# Mutating a minibinder against a DUF982 domain-containing protein

The target was a DUF982 domain-containing protein from Rhizobiaceae.

Target sequence: MTDEQKTSPDSAEIRLSPDEAVVLFELLSRWSEENVAPTPDAACFESTAECAVLLGLLAGLQKQLVAPFREDYAAIVKAARRRLVPSWDYADLRG

Starting binder sequence: SEEKREQRIKNMEKSIERIINLIDLILSLIEKSDDEEVIEMLMSYAEELIPVLDDLIEYFEEELEEEN

Computed backbone of the complex, before any changes:
């Protein structure tokens, strides 16, 4: 009987463009890597569930993306960041 | 070209390092957790990443062999 209740009427599916996916992947990778960049400290989170969600998102992106293996990946990331800037022109989430 | 091949090899190497580090992080979090649902979720993430790592290592070795 326990194969799992399956349906959640409130589950969400989010589509990321190729640009959004590599930009988010690089952000989450940088936060997860020891000694690479500042990581949000515990004060940024109200629950460790938030950290679990971000880790799951990173794992999913790592599984799906093949662009990081390409010889031109650095250019892909740079171009993705440049294309997305017109959509968001503030230094942080609050502007 | 040879420059593109060398850069692709470097990027594969970086990706391999990232996947290993992510799996190590996940295993560390499993060791710290006493919640069965959290442990199961984290194990699921690691299980999905292991085949990705295996495939990438194989690809990386094939790229190195073409140079030899």
């Amino acid at each position: 009987m326990t194969d799992e209740q399956k349906t959640s009427p409130d589950s969400a599916e989010i589509r990321l463009s190729p640009d959004e996916a590599v930009v988010l992947f690089e952000l989450l990778s940088r936060w997860s890597e020891e000694n690479v960049a500042p990581t949000p400290d515990a004060a940024c989170f109200e629950s460790t569930a938030e950290c679990a969600v971000l880790l799951g998102l990173l794992a999913g992106l790592q599984k799906q993306l093949v662009a990081p293996f390409r010889e031109d990946y650095a250019a892909i990331v740079k171009a993705a960041r440049r294309r997305l800037v017109p959509s968001w022109d503030y230094a942080d989430l609050r502007g | 070209s040879e420059e593109k091949r060398e850069q692709r090899i470097k990027n594969m190497e970086k990706s391999i390092e990232r996947i290993i580090n992510l799996i190590d992080l996940i295993l560390s979090l499993i060791e710290k957790s006493d919640d069965e649902e959290v442990i199961e979720m984290l194990m699921s993430y690691a299980e999905e990443l292991i085949p990705v790592l295996d495939d990438l290592i194989e690809y990386f070795e094939e790229e190195l062999e073409e140079e030899n």

All structures and changes in binding were predicted by computer rather than measured in the laboratory.

## N11->V, I19->N and M41->T

This variant was predicted to bind far less strongly than the starting design, which remained the incumbent. In the binder's first helix, N11 had touched target F69 and hydrogen-bonded to the backbone of target R70, while I19 lay against target Q62. In its second helix, M41 had met target A52. The variant could not be placed reliably, leaving the cause unresolved.

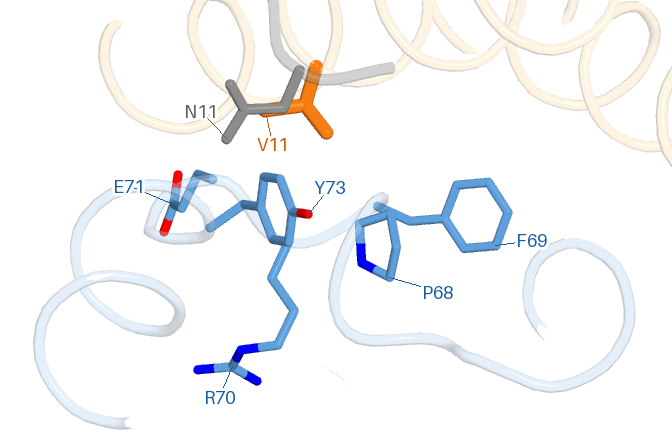
N11->V near target F69 and R70, with the old side chain gray, the new one orange and target residues blue. In every panel, a dashed line is a polar contact in that particular model; the description keeps to bonds found in a majority of the models.

## S15->I, V52->D and L56->V

Modelled binding was far weaker than the incumbent's, and the variant was discarded. Binder S15 and L56, one on each helix, had contacted target F69, and binder V52 had rested against target K63. No dependable complex emerged to show which change mattered.

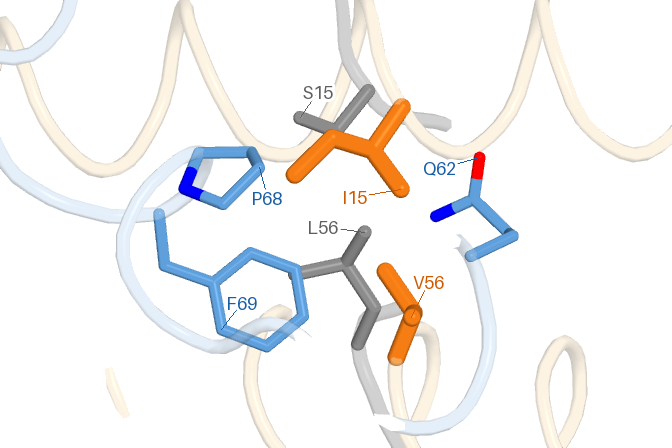
S15->I and L56->V near target Q62, P68 and F69.

## R8->Q and L22->T

With these first-helix mutations, the predicted hold tightened, and the variant became the incumbent. Binder position 8 gave up a salt bridge to target E71. Where L22 had touched target L58, T22 met target L55, L58 and Q62, hydrogen-bonding to the last. Binder R18 and N21 also gained hydrogen bonds, to target Q62 and S32 respectively. These new bonds may have outweighed the lost charge pair.

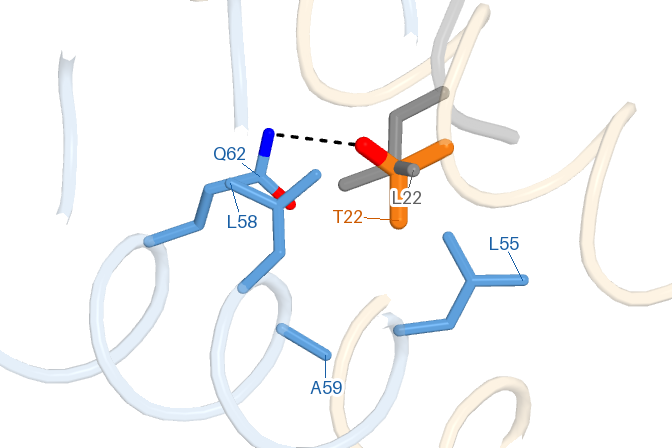
L22->T near target L55, L58 and Q62.

## K4->I, Q8->H and L49->I

After these mutations, the binder was expected to bind about as before, so the incumbent stayed. Binder I4 still touched target E71, and I49, in the second helix, still touched target A59. H8 gained a hydrogen bond to the backbone of target F69, while binder T22 lost target L58.

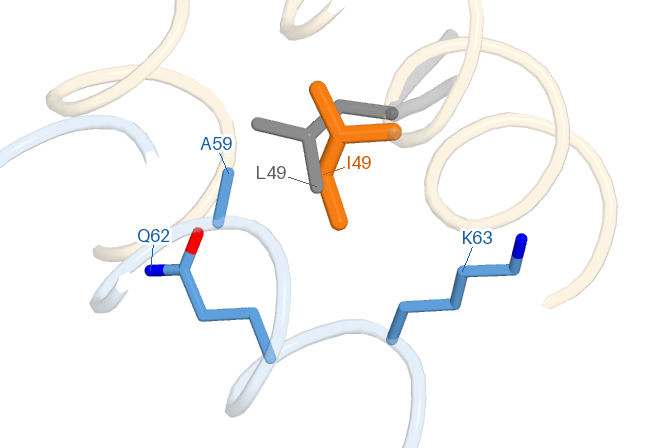
L49->I near target A59, Q62 and K63.

## L29->M, L56->V and E63->V

This variant seemed, in the prediction, to bind more strongly than the incumbent and replaced it. Binder L29, in the first helix, had touched only target C51, whereas M29 also reached target A52 and L55. Flexible methionine may have fitted this nonpolar patch better, though it was not tested alone. Binder V56 kept the contact with target F69, and binder position 63 had no steady contact before or after.

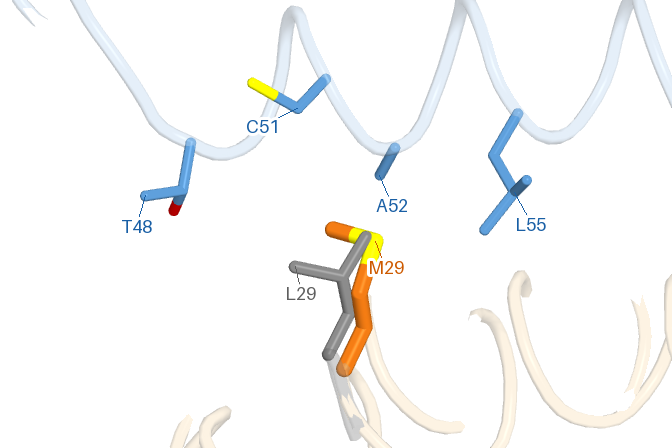
L29->M near target C51, A52 and L55.

## S33->E, V38->I, M43->E and Y45->T

Computed binding was stronger than the incumbent's, and all four mutations were carried forward. In the second helix, I38 reached target T48 and A49, which the shorter valine had not steadily touched. Binder E33, in the loop, grazed target T48, while E43 made no lasting contact. Y45 had lain against target G56, but T45 only brushed that area. The added packing may have helped, although binder T22 and I26 lost contacts and no mutation was isolated.

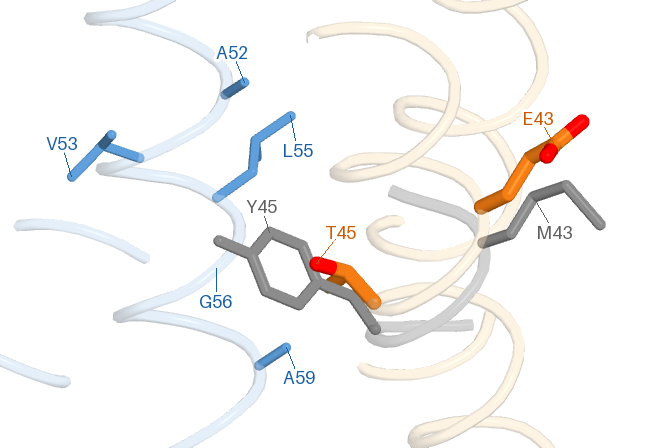
Y45->T and M43->E near target L55, G56 and A59.

## M12->I, I26->S and Y59->M

With these mutations, the modelled grip tightened, giving a new incumbent. Binder positions 12 and 59, on different helices, touched target F69 both before and after, and position 26 still only skimmed target L55. Binder E48 gained contact with target K63, but the contacts otherwise did little to explain the improvement.

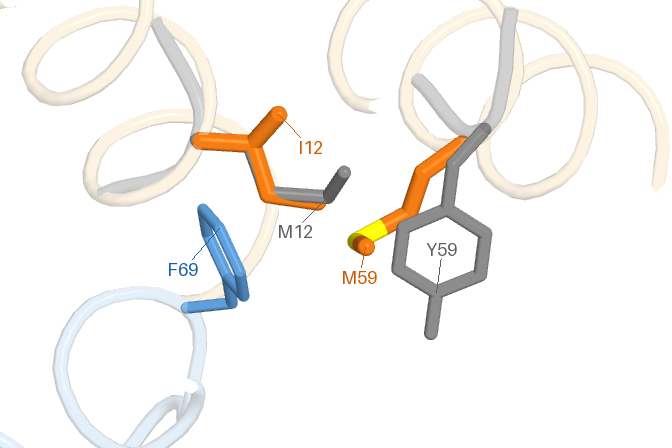
M12->I and Y59->M near target F69.

## N11->F and L25->W

After these first-helix mutations, the binder was predicted to bind far more loosely, and both were dropped. N11 had hydrogen-bonded to the backbone of target R70, and L25 had fitted against target S32 and L55. The variant had no reliable placement. Phenylalanine cannot make that side-chain hydrogen bond, and either aromatic group might have crowded the interface.

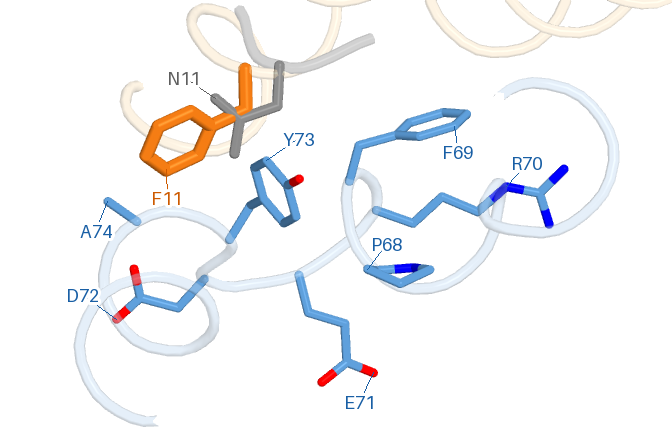
N11->F near target F69, R70 and Y73.

## K4->Y, Q8->R and R18->E

This variant appeared in the model to bind less strongly than the incumbent and was set aside. Binder R18, in the first helix, had formed salt bridges with target E26 and E33. E18 kept the backbone hydrogen bond to target Q62 but lost both bridges and placed negative charge near target E33, a likely penalty. Binder Y4 and R8 still touched target E71, though R8 did not recover its original salt bridge.

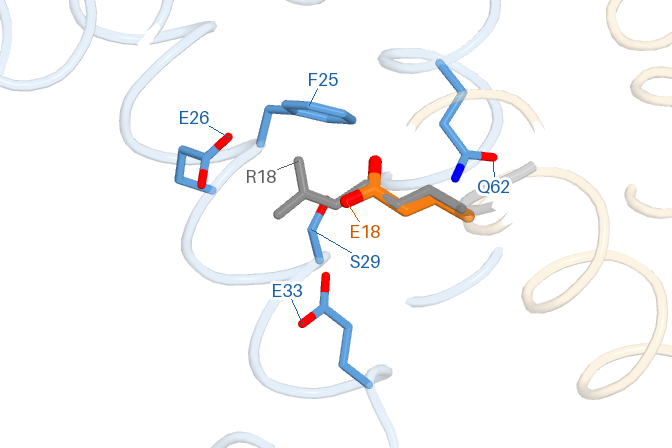
R18->E near target E26, E33 and Q62.

## K4->E, N21->R and M59->Y

Predicted binding was on par with that of the incumbent, which was retained. Binder R21 preserved the first helix's hydrogen bond to the backbone of target S32, and Y59 still met target F69. Binder E4 sat near the like-charged target E71 without evident cost, suggesting a tolerant position.

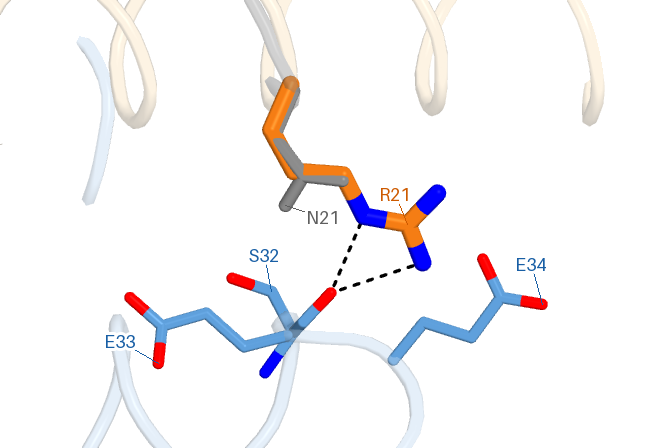
N21->R near target S32, E33 and E34.

## K4->V, E48->D and V52->R

With these mutations, the computed hold was essentially unchanged, and the incumbent stayed. V4 kept contact with target E71. In the second helix, E48 and V52 had both touched target K63. D48 added a salt bridge to it, and R52 hydrogen-bonded to the backbone of target Q62, K63 and L65. Polar groups must shed water to pair, which may explain why extra bonds brought no gain.

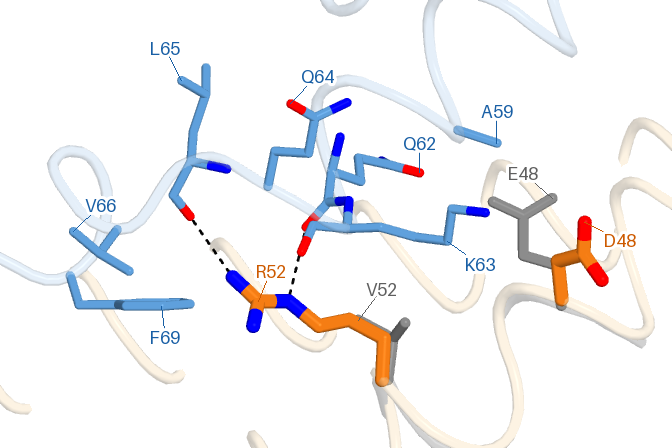
V52->R and E48->D near target Q62, K63 and L65.

## N11->Q, V56->D and M59->S

After these mutations, much looser binding was predicted, and the variant was rejected. Binder Q11 touched target F69 and Y73 but lost the bond to target R70. Binder D56 put a charge against target F69, while binder S59 and I12 no longer contacted that ring. Both the missing bond and the loss of nonpolar cover were plausible causes.

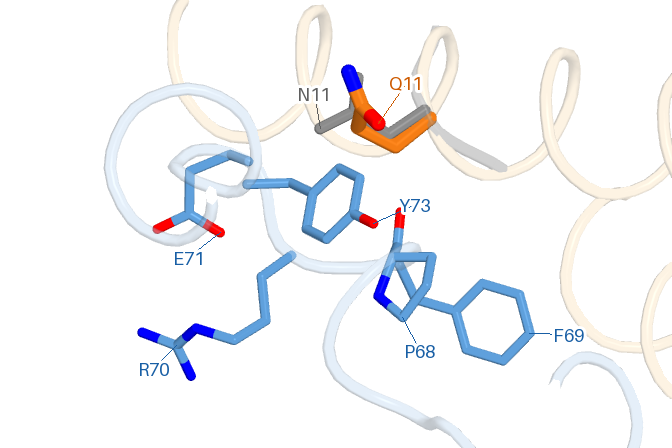
N11->Q near target F69, R70 and Y73.

## K14->R and L42->D

This variant was modelled as binding far less strongly than the incumbent and was not kept. Binder K14, in the first helix, had scarcely reached target E33, whereas L42, in the second, had rested on target A52. Burying aspartate at that nonpolar site seemed the likelier problem, but no trustworthy complex was available to confirm it.

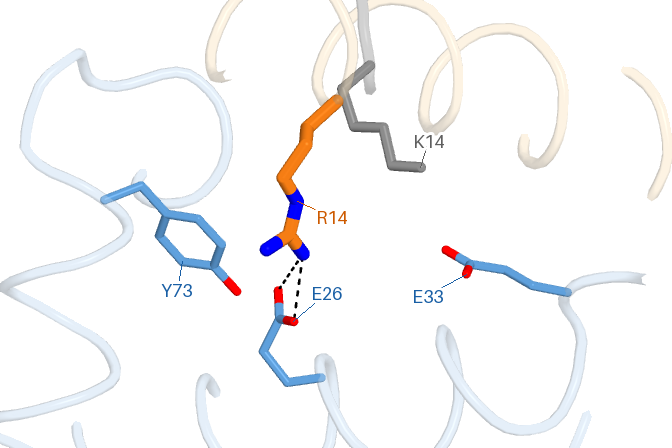
K14->R near target E26, E33 and Y73.

## N11->H, T22->I, L25->M and M41->I

Computed binding was far weaker, so the incumbent stood. Binder H11 touched target E71 and Y73 instead of bonding to target R70, and I22 lacked the hydroxyl to bond with target Q62. M25 retained leucine's partners, while I41 lost target V53. Every variant replacing N11 had now fared far worse, suggesting that its bond mattered, although each carried other mutations.

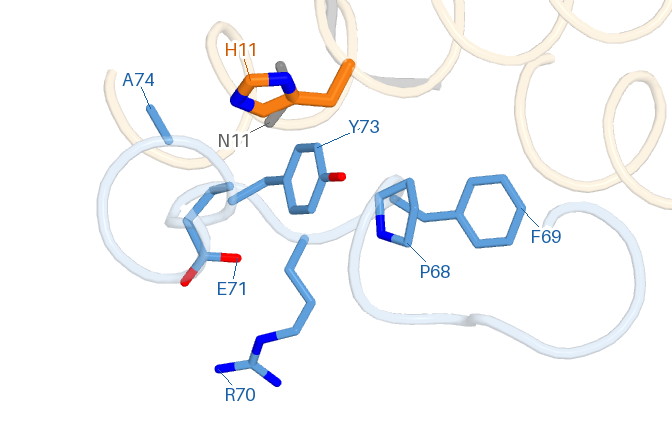
N11->H near target R70, E71 and Y73.

## R18->S, T22->Q and I38->Y

With these mutations, the predicted hold loosened greatly, and none was adopted. The short S18 lost the salt bridges to target E26 and E33 and the backbone bond to target Q62. Binder Q22 still hydrogen-bonded to target Q62, while Y38 kept target A49 but lost target T48. The result again pointed to R18 without isolating it.

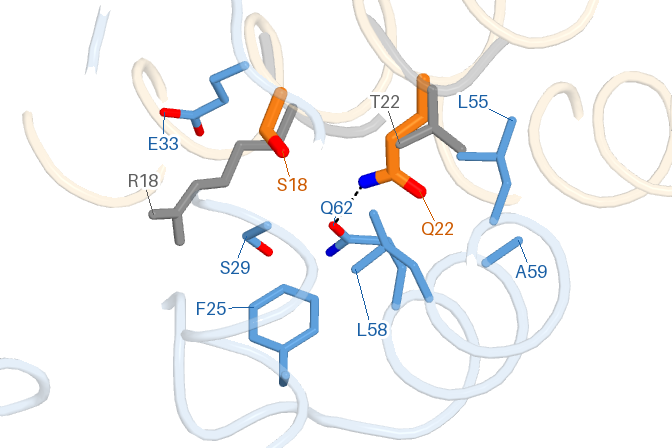
R18->S and T22->Q near target E33, L58 and Q62.

## E33->D and T45->D

After these mutations, the binder was expected to bind more loosely, and the incumbent remained. In the binder's loop, E33 had come to hydrogen-bond with target T48, which the shorter D33 hardly reached. D45 pressed a charge against target A59, which threonine had only brushed. Either change could have been costly, as could the packing lost by binder I38 and M41.

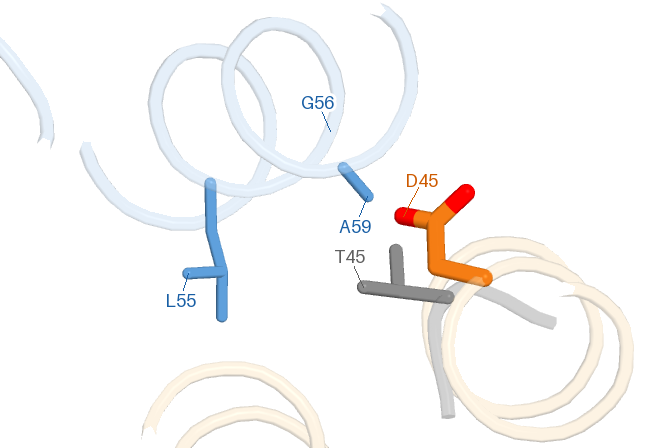
T45->D near target L55, G56 and A59.

## I19->L, L25->Q and E33->N

This variant seemed by prediction to bind less strongly than the incumbent and was discarded. Binder L19 still met target Q62, but Q25 lost target S32 and set a polar side chain against target L55. Binder N33 touched target T48 without hydrogen-bonding, again suggesting that a shorter side chain served less well in the loop.

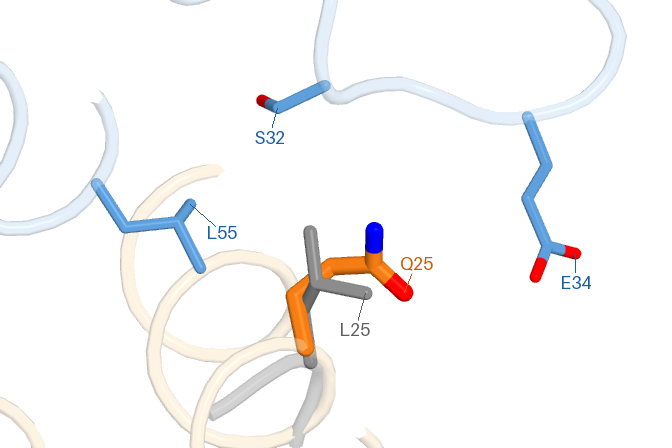
L25->Q near target S32, E34 and L55.

## The final design and what the target favored

The best design carried R8->Q, M12->I, L22->T, I26->S, L29->M, S33->E, V38->I, M43->E, Y45->T, L56->V, Y59->M and E63->V. It was predicted to bind far more strongly than the starting design, with a confidently modelled interface.

Final binder sequence: SEEKREQQIKNIEKSIERIINTIDLSLSMIEKEDDEEIIEMLESTAEELIPVLDDVIEMFEEVLEEEN

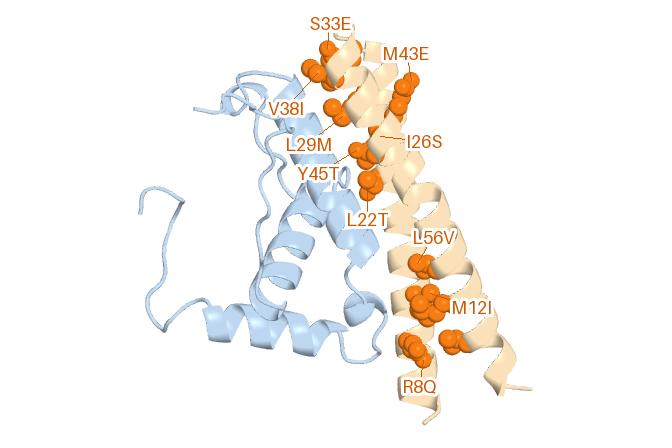
The final complex, with the target pale blue, the binder pale orange and side chains that differ from the start as orange spheres.

Because mutations came in groups, preferences at single positions remained inferences. The predictions favored a line of polar binder residues: asparagine at 11 for the backbone of target R70, arginine at 18 for target E26 and E33, threonine at 22 for target Q62, and glutamate at 33 for target T48.

They also favored nonpolar side chains in two regions. Binder I12, V56 and M59 gathered around target F69, while binder L25, M29, I38, M41 and L42 covered the target helix from T48 to L55. Binder positions 4, 21 and 48 tolerated the substitutions tried.

The predictions argued against replacing binder N11, removing the positive charge at 18, shortening the glutamate at 33, or placing aspartate against nonpolar target surface at binder positions 42, 45 and 56.